Stepwise changes to a nanobody designed against TsaE

The target was the tRNA threonylcarbamoyladenosine biosynthesis protein TsaE from Cytophagales.

Target sequence: MQILSIANLAALPTAAQQLAAAITASGCAVVAFEGEMGAGKTTLIRALCAALGVEDDVSSPTFALVNEYRDGQGQPVYHFDFYRIDSEEEATRMGVAEYFDSGYLCLVEWPGRVAGLLPPQRLLVEVTVTGPESRQLSISNEQ

Starting nanobody, numbered sequentially along the chain: DVQLQASGGGSVQAGGSLRLSCVASQNILNFFNMGWYRQVPGSQRERVALIGRWAILYAGSVEGRFTISRDNAKNSIYLQMNNLKPEDSAVYYCRAVLRGYYWGQGTQVTVSS

Computed backbone of the complex, before any changes:
Amino acid sequence: MQILSIANLAALPTAAQQLAAAITASGCAVVAFEGEMGAGKTTLIRALCAALGVEDDVSSPTFALVNEYRDGQGQPVYHFDFYRIDSEEEATRMGVAEYFDSGYLCLVEWPGRVAGLLPPQRLLVEVTVTGPESRQLSISNEQ
Amino acid sequence: DVQLQASGGGSVQAGGSLRLSCVASQNILNFFNMGWYRQVPGSQRERVALIGRWAILYAGSVEGRFTISRDNAKNSIYLQMNNLKPEDSAVYYCRAVLRGYYWGQGTQVTVSS
């Protein structure tokens, strides 16, 4: 529904602020990031977290599956990476549904690995490579 | 559970100003966002302004003329509407988002030429 072009790395902070505004407007606490490996999902999430006032070091929690940060207002932000998850059953045992139902922001990499656990109301961010430093974001509500 | 009371509507001439208020029954920091919508008869409600945890947003038609703000101590949001135009005439609704949508009663704004 909404398309954001990111011409280069210098444009990333502005795009992250626009993404933060889109998340705010959506009312969706769960934000699913789609894109091929190397598309820059974690780089985008880091920039987004900076726009939200997160001061923690942001990195992909691939092996831990979830990291917790605090935004500029002290609210938790949960960052998931399901790349290495064995099954949706494993995610269920780890209690991911409680995070998704919490009302706090959940940033989810590799959401297809847990598609059955995602709430129907979520924001989809598709990251497409358009050049060496350029990307396009496609932002839509899933409901 | 969530109640919103909007007020401050009225009639003004074009170029005038009005300030809308919306008081919530609970701490507005708990909401994902709050905002103002407007509706003319026979049309869908359109978003005018939102204020949330991370951003403030305006419809393009009101940007630069309207300002949304909040007072956490009074559990209230406000819409300052300056340089009003006849096309701003509508019923204005306050909305809050928690896990669902909660709407206040409308307040009529009428702008005459």

All structures and effects on binding described here were computed, not measured.

The first round made the change Y101D in the binder's CDR3, where the tyrosine had only grazed target S26. The variant was predicted to outperform the starting design and became the template, the best design so far. The aspartate made no lasting contact with the target, so the contacts did not explain the gain.

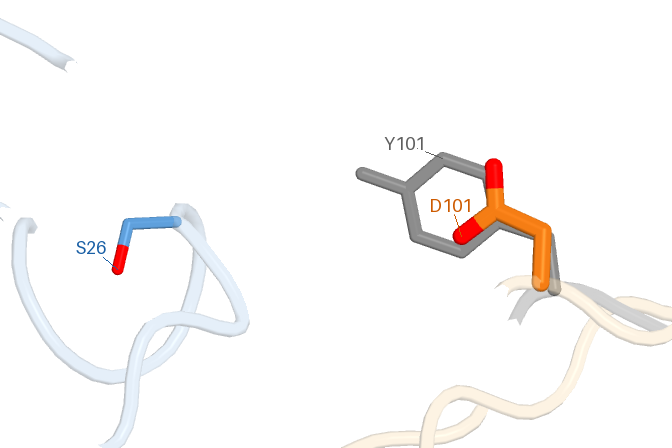
Y101D near target S26, with the old side chain gray, the new one orange and target residues blue. These views use one predicted model apiece and draw its polar contacts as dashes; a bond that most other predictions lack is treated as absent in the text.

Round 2 tried G52R in CDR2, at a glycine that lightly touched target T24. Compared with the template, the variant showed a large loss of predicted affinity and was dropped. It could not be placed reliably on the target, probably because a long side chain had no room so close to the target helix.

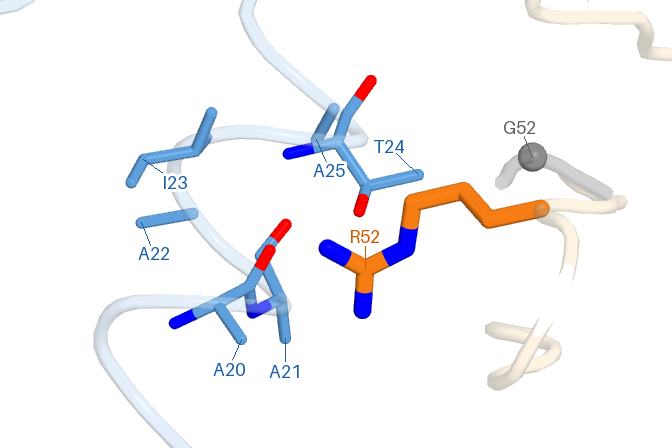
G52R overlaid on the template's pose, beside target A20 to A25.

Round 3 combined F32M, L50W and V97H. F32 in CDR1 had rested against target I23, T24, G27, C28 and A29, L50 in CDR2 had met target A25, and V97 in CDR3 had brushed target G27. The modelled grip was far looser, and the template was kept. No dependable complex emerged. Losing the aromatic ring or crowding the helix could each have contributed.

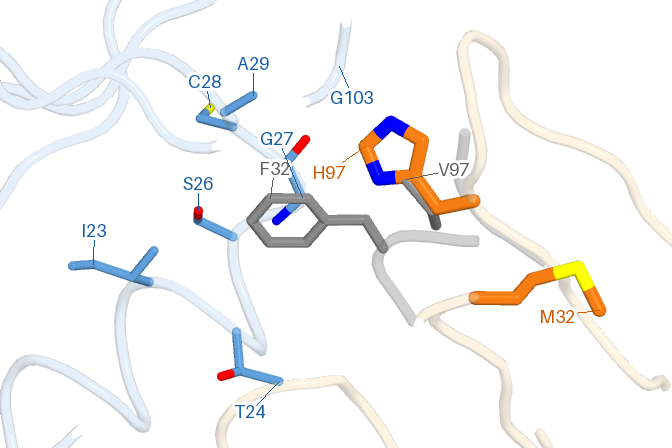
F32M and V97H overlaid on the template's pose, near target I23, T24 and S26 to A29.

Round 4 paired N33Q with L98F. N33 in CDR1 had hydrogen-bonded to the backbone of target T24, while L98 in CDR3 had no consistent partner. The pair improved predicted affinity and was carried forward. Q33 kept the hydrogen bond, and F98 lay against target G103. Binder N30 gained packing and a hydrogen bond with target Y104, and binder R53 met target Q75 but lost its bond to the target G103 backbone. Binder F32 and W54 lost touch with target T24 and I23, respectively. The new ring may have covered exposed loop surface, although neither change was tested alone.

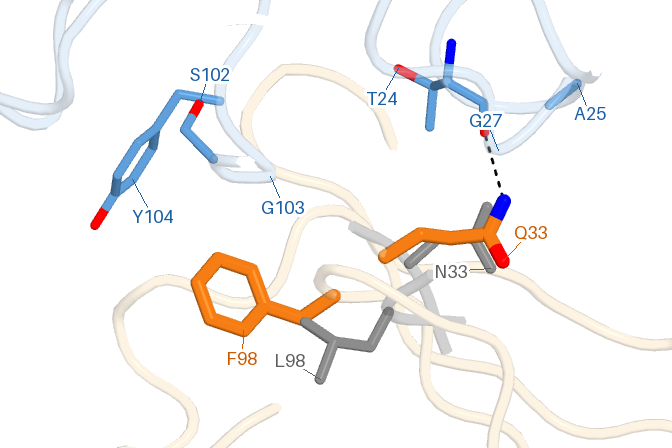
N33Q and L98F with target T24, A25, G103 and Y104.

Round 5 made F32V, at the ring that contacted target I23, G27, C28 and A29. The variant was predicted to associate far less readily than the template and was discarded. Of those partners, valine kept only G27. Binder Q33 also came to touch that glycine, while binder N30 stopped packing against target Y104. Valine was probably too short to span the largely nonpolar patch that phenylalanine had covered.

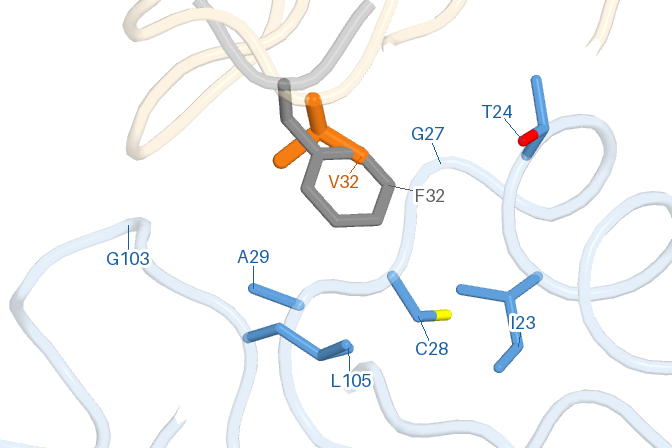
F32V facing target I23, G27, C28 and A29.

Round 6 tested I56T at a CDR2 position with no persistent target contact. The binder bearing it was predicted to perform about like the template, which stayed in place. Threonine found no partner either, suggesting that polarity mattered little here.

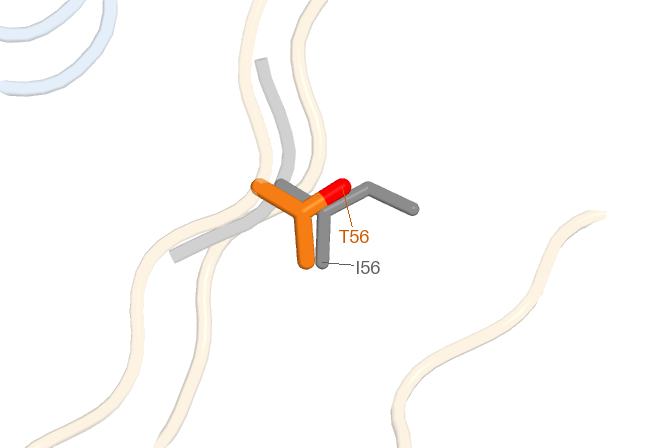
I56T, with no target residue close enough to be drawn.

Round 7 brought together R53S and L57I in CDR2. R53 had formed a backbone hydrogen bond with target Q73 and leaned on target Q75, and L57 had touched target A25. Relative to the template, predicted affinity fell, and neither change was kept. S53 only skimmed target D71 and Q73, whereas I57 contacted target T24 as well as A25. Losing arginine's reach and its positive charge near D71 was a plausible, though unproven, cause.

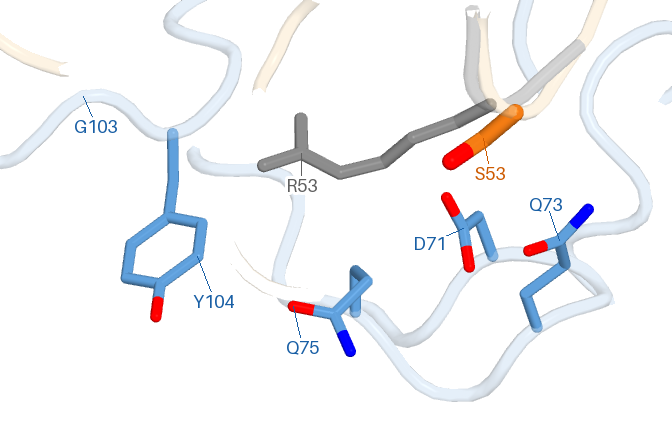
R53S near target D71, Q73 and Q75.

Round 8 introduced W54N and F98Y. W54 in CDR2 had lain against target L52 and L105 and hydrogen-bonded to target D71, while F98 had covered target G103. The computed hold on the target was much weaker, and the variant was set aside. Its binding position was uncertain. Asparagine can donate a hydrogen bond but probably could not replace the indole's broad contact with the leucines. The added hydroxyl at position 98 may also have contributed.

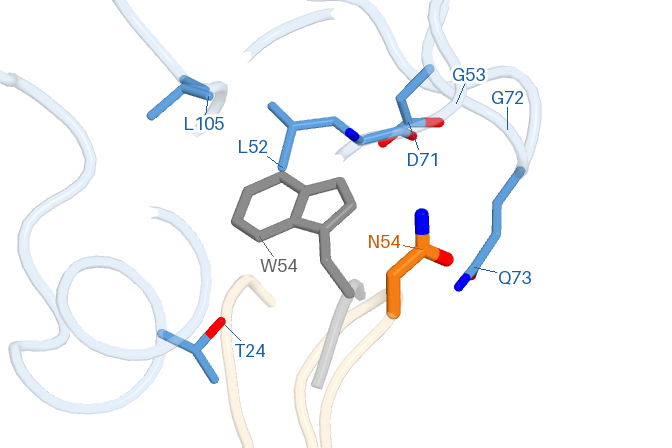
W54N overlaid on the template's pose, near target L52, D71 and L105.

Round 9 combined Q33E, A55N and L57I. Q33 had bonded to the target T24 backbone, A55 in CDR2 had sat against that same threonine, and L57 had met target A25. The set sharply weakened predicted affinity, leaving the template unchanged. No reliable arrangement was found. Glutamate cannot normally donate a hydrogen bond to a backbone carbonyl as glutamine can, and asparagine may have been too bulky at position 55, but the effects could not be separated.

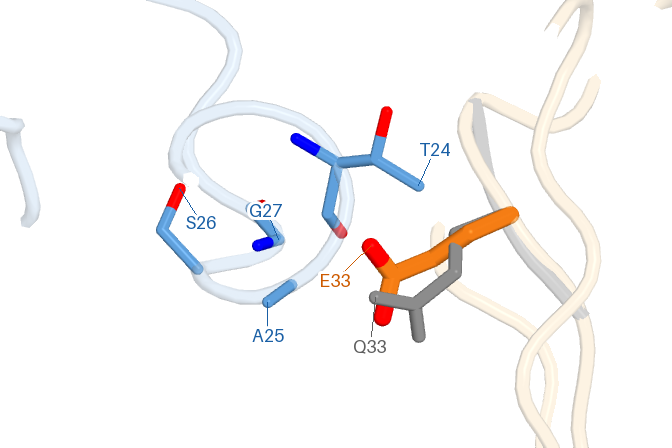
Q33E overlaid on the template's pose, beside target T24 to G27.

Round 10 made G52L, A55T and L57Y, where the old residues had respectively grazed target T24, rested on it and contacted target A25. The variant was expected to bind much less readily and was not retained. It had no well-defined docking position. All three side chains grew, so crowding against the helix was a reasonable inference, consistent with G52R.

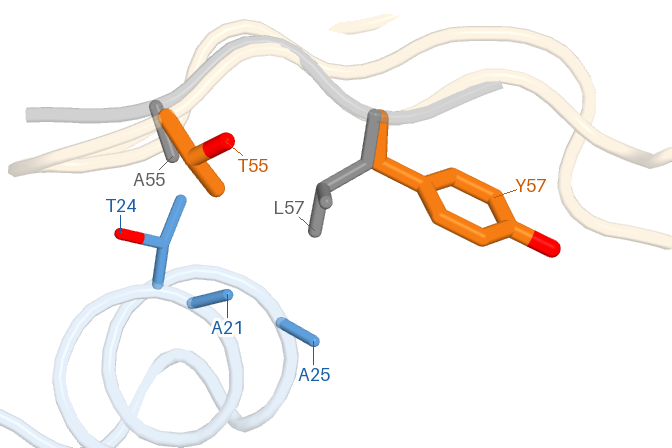
L57Y and A55T overlaid on the template's pose, near target A21, T24 and A25.

Round 11 tried N30Q, I56T and L57D. N30 in CDR1 had hydrogen-bonded to target Q75 and Y104 and packed against the latter, I56 had lacked a steady partner, and L57 had touched target A25. This binder was predicted to outperform the template and replaced it. Q30 only brushed the asparagine's former partners, T56 stayed free, and D57 still met target A25. Elsewhere, binder L29 settled against target Q73 and Q75, and Q33 added a hydrogen bond to the target A25 backbone. A small repositioning of CDR1 may have outweighed the lost bonds. I56T had made little difference alone, and the other two changes were not isolated.

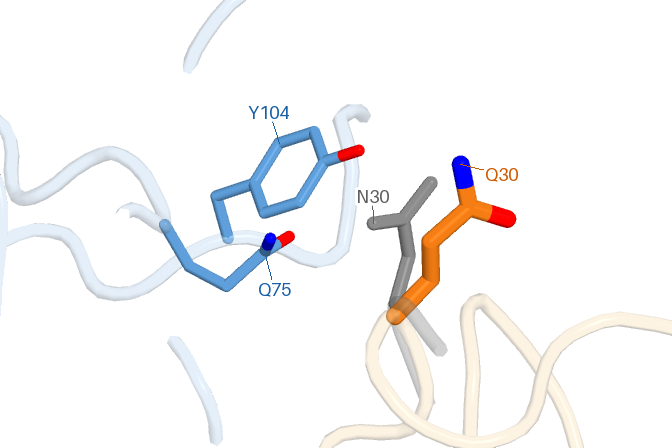
N30Q beside target Q75 and Y104.

Round 12 combined Q30N, F98R and D101K in the binder. Q30 had lightly touched target Q75 and Y104, F98 had lain against target G103 and Y104, and binder D101 had no stable contact. Compared with the template, the variant lost predicted affinity and was dropped. R98 hydrogen-bonded to the target S102 backbone, N30 and K101 had no lasting partners, and binder L29 lost target Q75. The new bond may not have made up for the ring's packing, although the other changes could have mattered too.

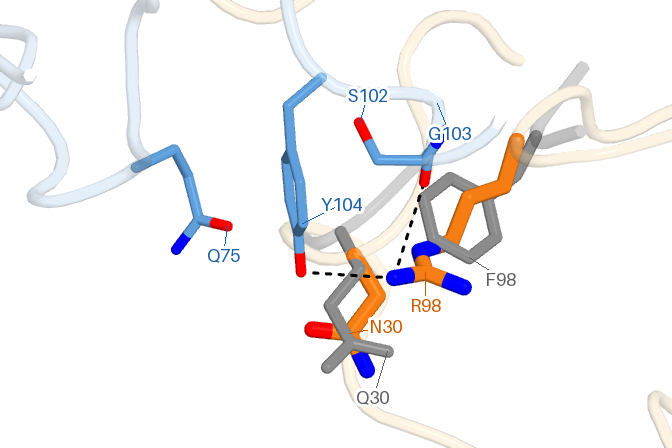
F98R and Q30N with target Q75, S102, G103 and Y104.

Round 13 made I51R, G52R and F98R. I51 and G52 in CDR2 had both just reached target T24, and F98 had contacted target G103 and Y104. The modelled grip was far looser, so the template stood. No trustworthy complex was obtained. G52R had done the same alone and could have been sufficient here.

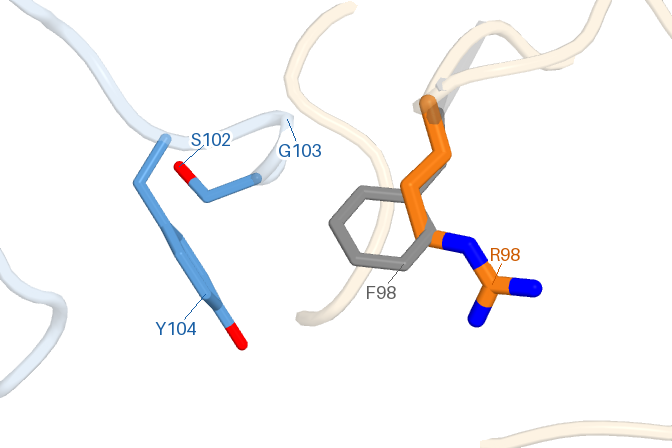
F98R overlaid on the template's pose, near target S102, G103 and Y104.

Round 14 tested L50F, A55T and F98M. The old residues had contacted, in order, target A25, target A21 and T24, and target G103 and Y104. The changes greatly reduced predicted affinity and were not carried forward. The binder's placement was unresolved. Extra bulk against the helix or loss of the flat ring at position 98 might have been responsible.

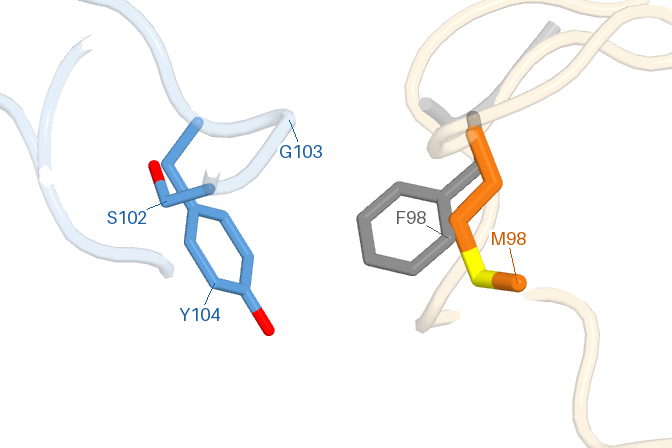
F98M overlaid on the template's pose, near target S102, G103 and Y104.

Round 15 paired L29Q with F32W in CDR1. L29 had rested against target Q73 and Q75, and F32 against target I23, G27, C28 and A29. The variant was predicted to associate far less readily and was rejected. It could not be docked with confidence. Tryptophan may have been too large for a site suited to phenylalanine, although the loss of leucine's nonpolar contacts offered another explanation.

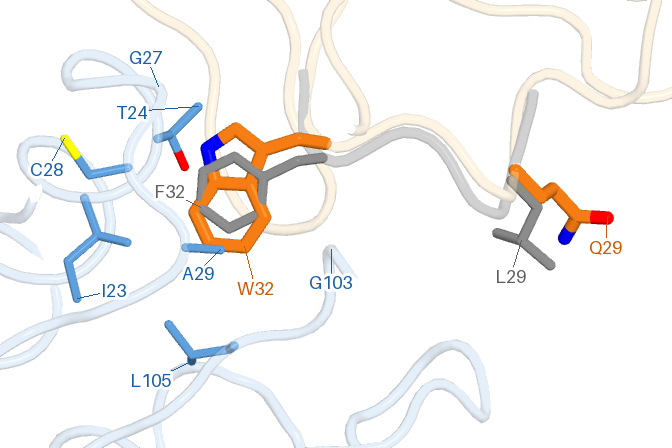
F32W and L29Q overlaid on the template's pose, with target I23, G27, C28 and A29.

The best design overall came from round 11 and carried N30Q, N33Q, I56T, L57D, L98F and Y101D. It had a confidently modelled interface and was predicted to bind far better than the starting nanobody.

Final sequence: DVQLQASGGGSVQAGGSLRLSCVASQNILQFFQMGWYRQVPGSQRERVALIGRWATDYAGSVEGRFTISRDNAKNSIYLQMNNLKPEDSAVYYCRAVFRGDYWGQGTQVTVSS

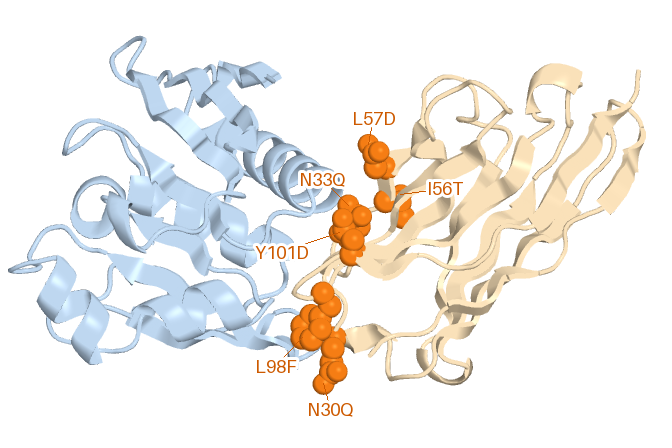
The final complex, with the target pale blue, the binder pale orange and side chains that differ from the start as orange spheres.

For this target, the predictions favored aromatic side chains at three binder positions: F32 on the patch around target I23 and G27 to A29, W54 against target L52 and L105 with a hydrogen bond to D71, and F98 over target G103 and Y104. They also favored an amide at binder position 33 for the backbone of target T24 and A25, and binder R53, which in the final model formed a salt bridge with target D71 and contacted Q73 and Q75. Binder L29 and framework R70 added contacts at target Q73, and binder R99 bonded to the target D101 backbone. Binder positions 56, 57 and 101 accepted polar or acidic residues.

The predictions argued against adding bulk at binder G52, A55 or L50, beside the target helix, and against replacing the three aromatic residues or R53. Of these cautions, only those for G52 and F32 were supported by single changes, while the others were inferred from combinations.